Client: What does the starting design look like, and how does it sit on its target?

The target, a cupin domain-containing protein from Enterobacterales: MWQDPETGYLRRHVSPGEMPVDLVSVELPANTAVPMPAISYVSRRQLIWVIEGTLTFEAGTSTYEMAAGDCLELGDPADCVFRNKTTQGCRYAVIVLRPA

The starting antibody Fv, numbered sequentially along each chain: VH: QVQLLESGAVLARPGTSVKISCKASGFTFTKSAMHWVKQRPGQGLEWIGGNNPYDDETMYDPKFQGRVTITADTSTSTVFMELSSLRSEDTAVYYCARFKRSKFDYWGQGTLVTVSS VL: DIQMTQSPSSLSASVGDRVTITCKASQDISDILSWYQQKPEKAPKSLIYYADNLEDGVPSRFSGSGSGTDYTLTISSLQPEDFATYYCLQGFSSSRTFGGGTKVEIK

A model of the two together, with the target as the first chain:
């Protein structure tokens, strides 16, 4: 389990290493924003799946309000922000497809 | 409760090195990112760099890259900054600060480093 | 590297005045901006984070606003203890950048 001390969010890599898929569980604390540069996901297809709470995902000029059960495939790389604007914790999964 | 206590003022000669320290208390040191900020007399704040103790990765402002080294000793809850090849423009107050949730929430009292020519 | 242009560099004001200070970023920083107060011979103190959230214990006369590239710190009714230098900080990029500072002085 990994906690980023600068942002406070919790990440846990949960998928087996043999499959070409990374499944990452994320807990994003209340009133927290995590910026991610576009370079961090160049050449990779990714999904965001919200499990609990509400996630505000900002990518380029687009903003997505995601509730529990919502799933979004990330488009072209853009500087983005994962934001929890609520007073409750948010849990989501990030599914990353590794190149063959 | 949270306290960052920096080492005392330093007088140094050009071309030498200085190493200053920042001792932390009142929080879990091993789960906190510690950064350094420079302020020349009468001037603004300037970020130097910081260490993420979880993966021991250090980031530096390119302006200081190659002259600054930031390290930590978890057994004493102390972060260090070493600045080499000192010049007159390195005369400044150096603050340590905790970086959390994209901001500096706690600051040391500052260490004055004076480089005499 | 994200440049932060803070204005004015200084201002003079009287107790009770409304004071506004601005920071302009060279690119969108998505509200990941904080404000600090520094009194002479003292370390900075965090006032506001994520553009508009007050730190605990900060008086309600302080407020932050703005989005994208343009951000503002407002002091609605200046008090004697508010004469200080104020700085913004962008935390969006890994190379953090302070604004140049605004010195607020007694008129």
């Amino acid at each position: 389990m990994w906690q980023d001390p600068e942002t406070g969010y919790l990440r846990r890599h949960v998928s087996p290493g043999e499959m070409p898929v990374d499944l990452v569980s994320v807990e994003l604390p209340a009133n927290t924003a995590v910026p991610m540069p576009a370079i961090s996901y160049v050449s990779r297809r990714q999904l965001i799946w919200v499990i609990e709470g509400t996630l505000t995902f900002e990518a380029g000029t687009s903003t997505y309000e995601m509730a529990a059960g919502d799933c979004l495939e990330l488009g072209d790389p853009a500087d983005c922000v994962f934001r929890n604007k609520t007073t409750q914790g948010c849990r989501y999964a990030v599914i990353v497809l590794r190149p063959a | 409760q949270v306290q960052l206590l920096e080492s005392g003022a330093v007088l140094a000669r050009p071309g030498t090195s200085v190493k200053i320290s920042c001792k932390a208390s009142g929080f879990t040191f091993t789960k906190s990112a510690m950064h350094w900020v420079k302020q020349r007399p009468g001037q603004g704040l300037e970020w130097i760099g910081g260490n993420n103790p979880y993966d021991d990765e250090t980031m530096y402002d390119p302006k200081f890259q190659g002259r600054v080294t930031i390290t930590a000793d978890t057994s004493t809850s102390t972060v260090f900054m070493e600045l080499s090849s000192l010049r007159s423009e390195d005369t400044a107050v150096y603050y340590c600060a905790r970086f959390k949730r994209s901001k500096f929430d706690y600051w040391g009292q500052g260490t004055l480093v004076t480089v005499s020519s | 590297d994200i440049q932060m242009t803070q204005s004015p560099s200084s201002l003079s004001a009287s107790v009770g005045d409304r004071v506004t200070i601005t920071c302009k970023a060279s690119q969108d920083i998505s509200d990941i901006l904080s404000w600090y107060q520094q009194k002479p011979e003292k370390a900075p103190k965090s006032l506001i984070y994520y553009a508009d959230n007050l730190e605990d214990g900060v008086p309600s006369r302080f407020s932050g606003s703005g989005s994208g590239t343009d951000y503002t710190l407002t002091i609605s009714s200046l008090q004697p203890e508010d004469f200080a230098t104020y700085y913004c900080l962008q935390g969006f990029s890994s190379s953090r950048t302070f604004g140049g500072g605004t010195k607020v002085e007694i008129k």

Consultant: All structures and outcomes here are computed predictions, untested by experiment. Target E6 sits among heavy-chain A33, H35 and F99, forms a salt bridge with light-chain R96, and makes backbone hydrogen bonds with heavy-chain R101 and S102. Light-chain I32, Y50 and F92 lie along target N31 to P35.

Client: Is the variant with heavy-chain R101K and K103R plus light-chain F92Y predicted to improve on the start?

Consultant: Yes, and it becomes the running best. In CDR-H3, K101 keeps the backbone bond to target E6 and trades a hydrogen bond to target T32 for bonds to the target's A30 and N31 backbone. Heavy-chain S102 loses its bond, position 103 still makes no lasting contact, and light-chain Y92 rests on target P35 as phenylalanine did. Lysine may suit those backbone carbonyls, but no substitution can be credited alone.

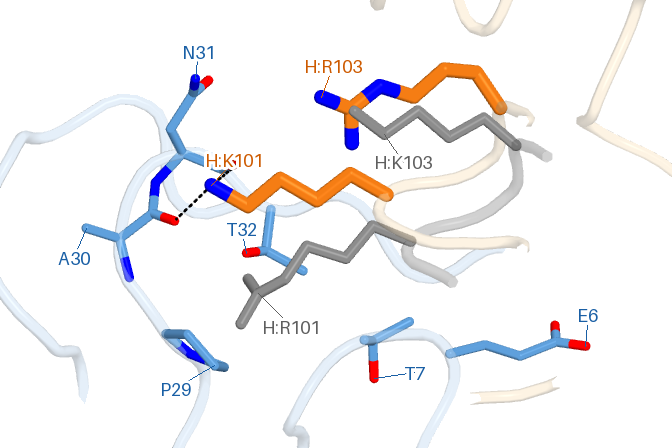
Heavy-chain R101K and K103R near target E6 and A30 to T32, with old side chains gray, new ones orange and target residues blue. Dashes in these pictures mark polar contacts in a single prediction; the text follows the consensus of the predictions, so the two can differ.

Client: Does light-chain S30E weaken predicted binding?

Consultant: Yes, greatly, and the complex can no longer be placed reliably. This CDR-L1 serine hydrogen-bonds to target E58 and, through backbone, to target R83. A longer, negative glutamate probably repels E58.

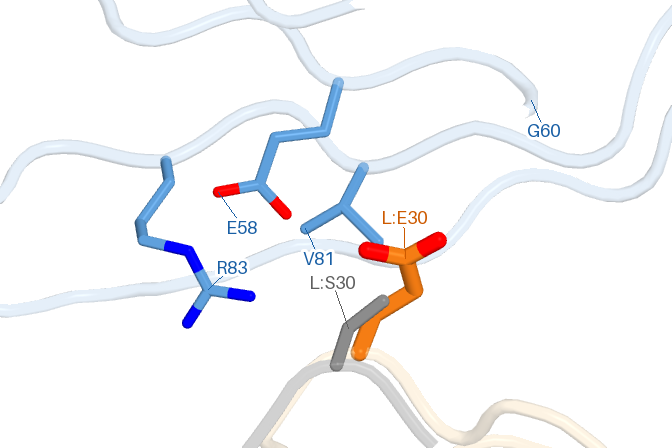
Light-chain S30E beside target E58, V81 and R83.

Client: Does heavy-chain K100L impair modelled binding?

Consultant: No, it is about unchanged, so the running best stands. The CDR-H3 lysine only grazes target E6, and leucine only brushes target P5 to G8, so little seems gained or lost.

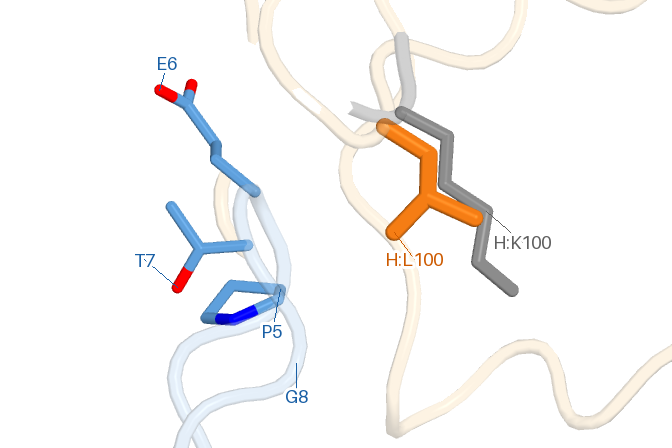
Heavy-chain K100L beside target P5 to G8.

Client: Are heavy-chain T30P and F99L with light-chain Y92D a predicted improvement?

Consultant: No, a large step backward, with no dependable binding mode. Heavy-chain T30 has no stable contact to lose, but the other substitutions remove aromatic rings lying against target E6 and P35. The new aspartate may also repel target D79, though the causes cannot be separated.

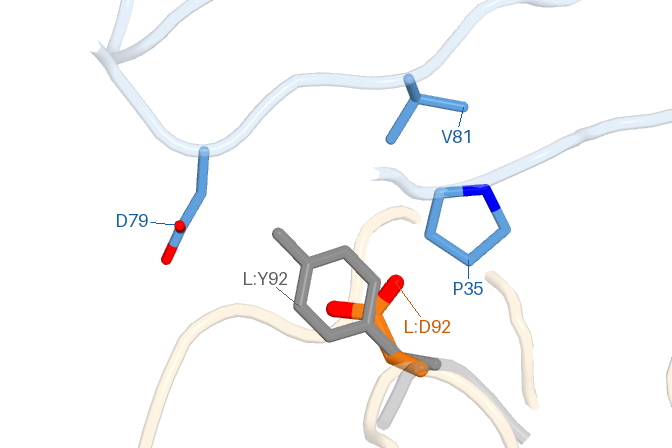
Light-chain Y92D laid onto the earlier design's pose, near target P35, D79 and V81.

Client: Is heavy-chain F99R expected to make a weaker binder?

Consultant: No, roughly equal, and it is not kept. Arginine still lies against target E6 and adds a salt bridge. With light-chain R96 already pairing with that carboxylate, another positive charge may add little.

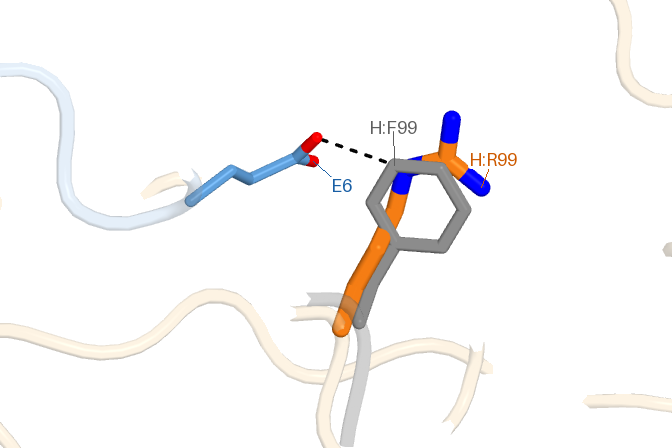
Heavy-chain F99R beside target E6.

Client: Does heavy-chain S102G harm predicted binding?

Consultant: No, it improves it, giving a new running best. The serine's faint contact with target A33 disappears, while heavy-chain K100 gains a hydrogen bond to the backbone of target P5. Glycine's flexibility plausibly lets CDR-H3 settle more favorably.

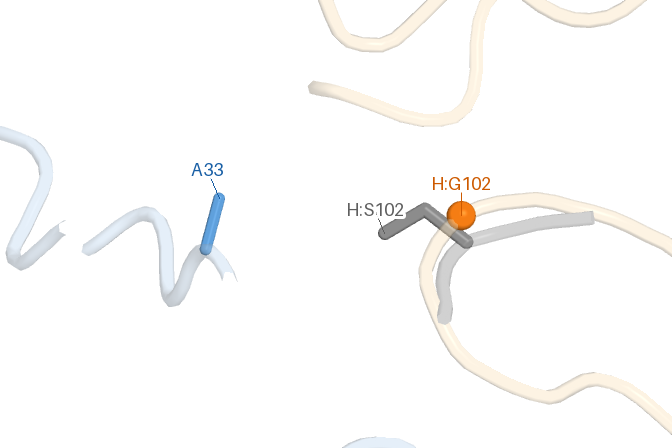
Heavy-chain S102G near target A33.

Client: Is light-chain Y50Q predicted to beat the running best?

Consultant: No, it is far worse, and its placement becomes uncertain. This CDR-L2 tyrosine covers target N31, T32 and A33 and hydrogen-bonds to the backbone of that alanine. Glutamine can form hydrogen bonds, but probably cannot replace the broad, flat ring.

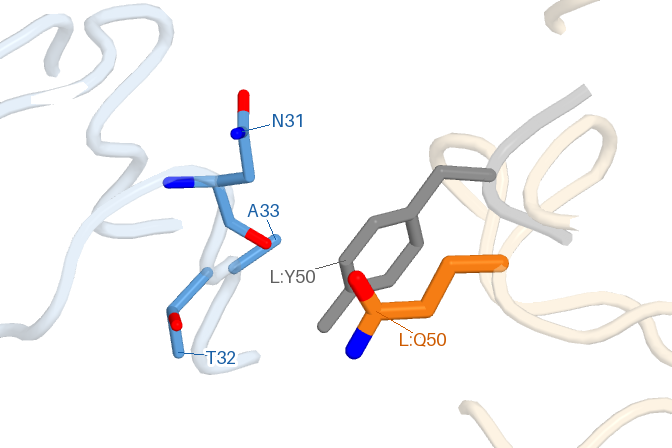
Light-chain Y50Q beside target N31, T32 and A33.

Client: Do heavy-chain N51K and F99R with light-chain Y92E weaken modelled binding?

Consultant: Yes, severely, leaving no trustworthy arrangement. F99R alone is neutral in an earlier background, so suspicion leans toward the others. Lysine adds bulk and charge where asparagine just skims target E6, while glutamate replaces a ring resting on hydrophobic target P35 and V81.

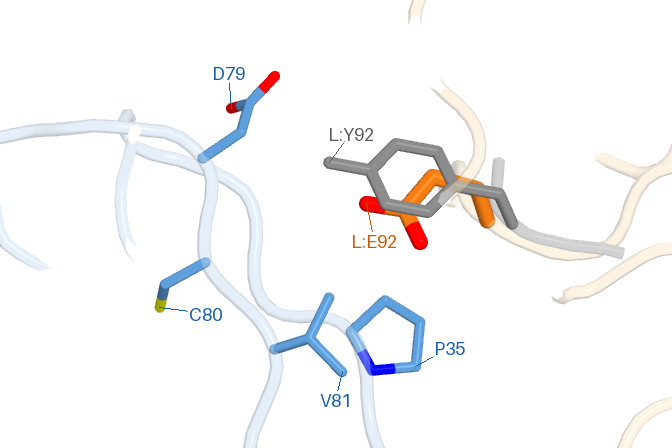
Light-chain Y92E near target P35, D79 and V81.

Client: Do heavy-chain P53I with light-chain Y50R and N53Y impair predicted binding?

Consultant: Yes, badly, and no convincing fit emerges. The proline lies against target D4 to E6, the tyrosine covers target N31 to A33, and the asparagine hydrogen-bonds to target N31. Given Y50Q, losing the tyrosine could suffice, but the other substitutions may contribute.

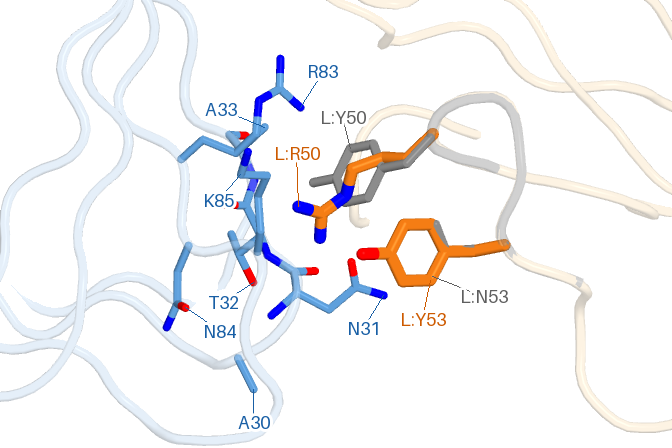
Light-chain Y50R and N53Y laid onto the earlier design's pose, near target N31 to A33 and R83.

Client: Is light-chain Y49G a predicted improvement?

Consultant: No, a step backward. This framework tyrosine now hardly reaches target N31, yet without it both heavy-chain K101 and light-chain N53 lose their hydrogen bonds to that residue. The ring likely holds its neighbors in position.

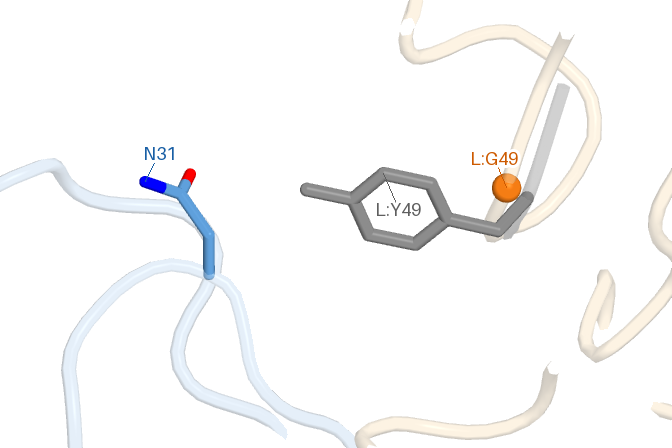
Light-chain Y49G near target N31.

Client: Does heavy-chain N51L weaken expected binding?

Consultant: No, it stays about level, and the asparagine is retained. Leucine gives up only a marginal CDR-H2 contact with target E6, which apparently contributes little.

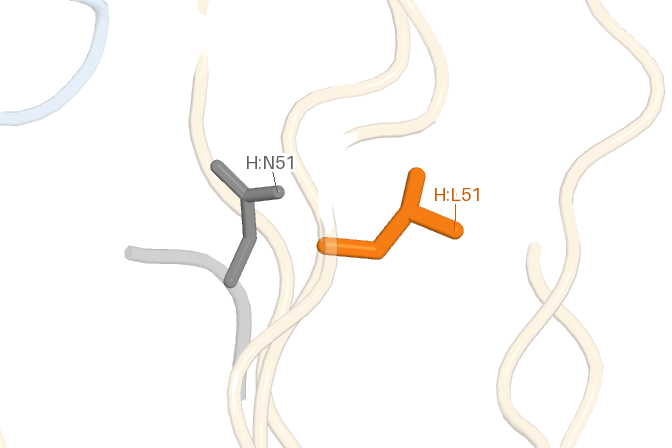
Heavy-chain N51L, with no target residue close enough to be drawn.

Client: Does heavy-chain S32I impair modelled binding?

Consultant: Yes, so it is dropped. In CDR-H1, isoleucine presses on target P5, which serine only grazes, and heavy-chain Y54 gains contact with target P37. However, heavy-chain A33 comes away from target E6. The extra bulk may shift the binder at the expense of a more valuable contact.

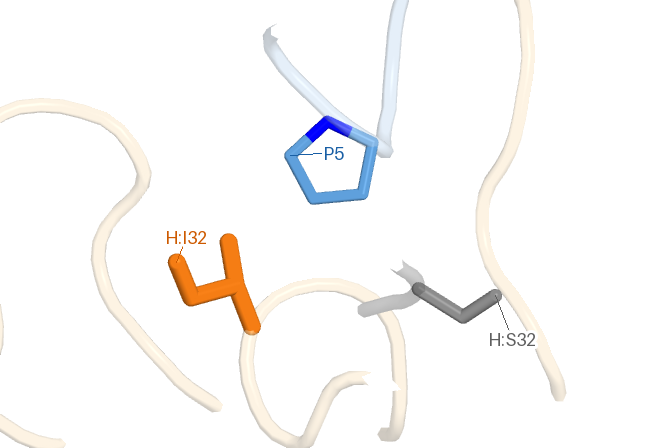
Heavy-chain S32I beside target P5, with the old binder laid onto the new pose.

Client: Are heavy-chain K31M and A33W with light-chain Y92N predicted to improve on the running best?

Consultant: No, they are far worse, with no reliable docking. The lysine only skirts target Q3 and P5, but tryptophan could crowd target E6 where alanine fits, and asparagine removes the ring from target P35 and V81. Which matters most is unresolved.

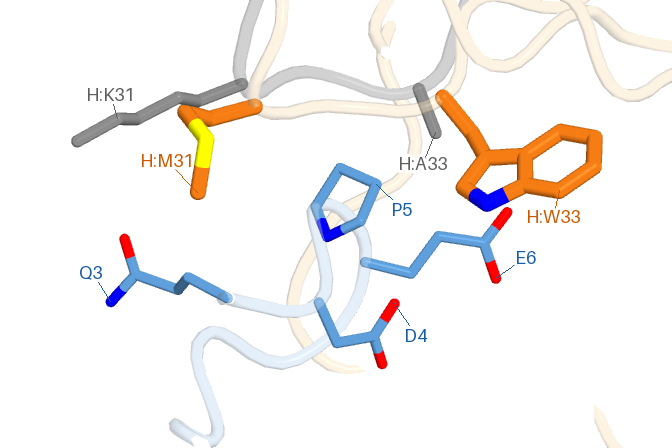
Heavy-chain K31M and A33W laid onto the earlier design's pose, near target Q3 to E6.

Client: Does light-chain R96S make a weaker predicted binder?

Consultant: Yes, much weaker, and the orientation is left in doubt. Short, neutral serine cannot supply the CDR-L3 salt bridge to target E6, probably leaving an enclosed charge uncompensated.

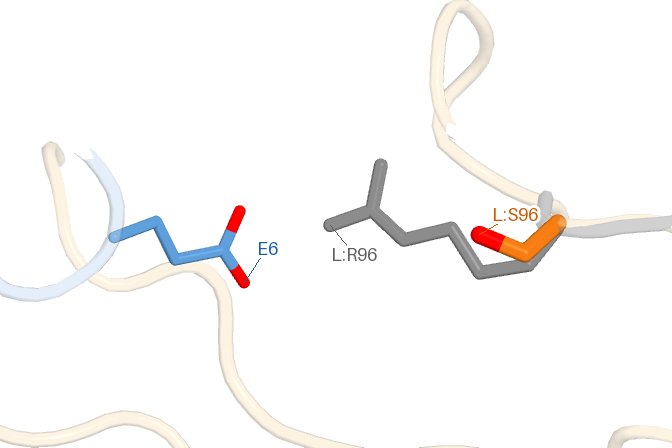
Light-chain R96S laid onto the earlier design's pose, near target E6.

Client: With glycine now at heavy-chain 102, does heavy-chain K100L impair predicted binding?

Consultant: No, it improves binding and is carried forward. Leucine gives up the hydrogen bond to the target's P5 backbone but settles against target T7, while heavy-chain K101 gains packing against target T32. The same substitution is neutral with serine at 102, suggesting that glycine lets the loop bring leucine into place.

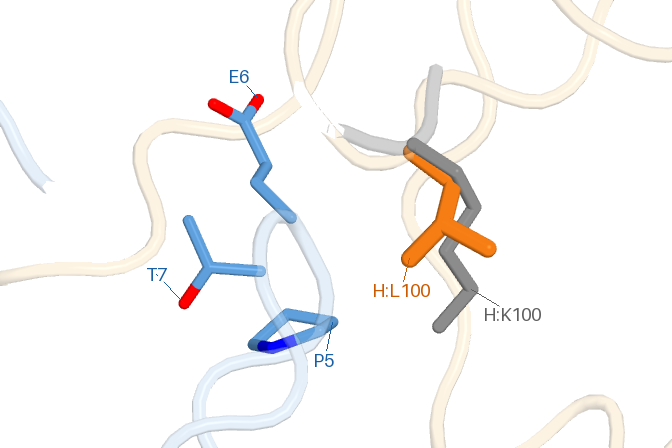
Heavy-chain K100L beside target P5, E6 and T7.

Client: Is heavy-chain T58S a predicted improvement?

Consultant: No, roughly equal, so threonine stays. Neither side chain at this CDR-H2 position holds a target contact. Heavy-chain N52 gains contact with target P5, while heavy-chain H35 and P53 lose theirs with target E6. These contacts do not explain why the outcome is level.

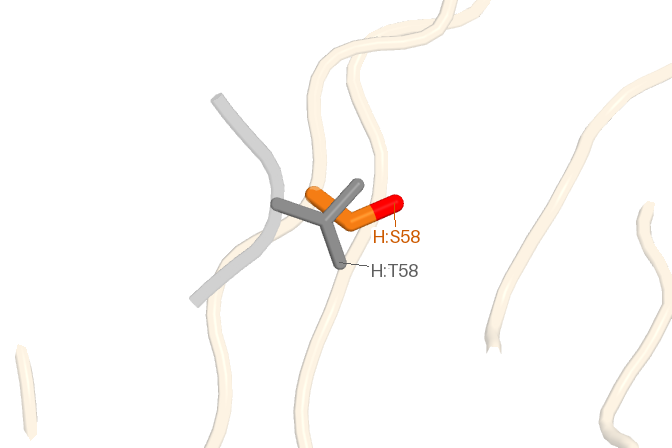
Heavy-chain T58S, with no target residue near enough to appear.

Client: Which design is best overall?

Consultant: It carries heavy-chain K100L, R101K, S102G and K103R with light-chain F92Y. It is predicted to be far better than the start, and its interface is modelled with confidence.

Its sequence: VH: QVQLLESGAVLARPGTSVKISCKASGFTFTKSAMHWVKQRPGQGLEWIGGNNPYDDETMYDPKFQGRVTITADTSTSTVFMELSSLRSEDTAVYYCARFLKGRFDYWGQGTLVTVSS VL: DIQMTQSPSSLSASVGDRVTITCKASQDISDILSWYQQKPEKAPKSLIYYADNLEDGVPSRFSGSGSGTDYTLTISSLQPEDFATYYCLQGYSSSRTFGGGTKVEIK

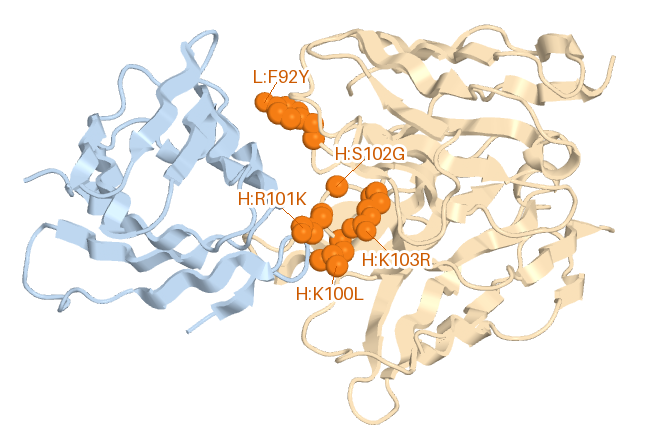
The whole final complex, target pale blue and binder pale orange, with side chains that differ from the start as orange spheres.

Client: What does this target want from a binder?

Consultant: The predictions favor a snug site around target E6, with positive light-chain R96, hydrogen-bonding heavy-chain H35, and packing from heavy-chain A33, P53 and F99, although arginine is tolerated at 99. In CDR-H3 they favor leucine at 100 against target T7, paired with glycine at 102. Lysine at 101 bonds to the target's backbone, though its own benefit is not isolated.

Along target N31 to P35, they favor light-chain tyrosine at 50, supported by Y49, N53 and I32. An aromatic ring at light-chain 92 also looks preferable, though it is only removed alongside other substitutions. Light-chain 30 suits a small polar residue.

They argue against an acidic side chain facing target E58, extra bulk at heavy-chain 32, and removing light-chain Y49, Y50 or R96.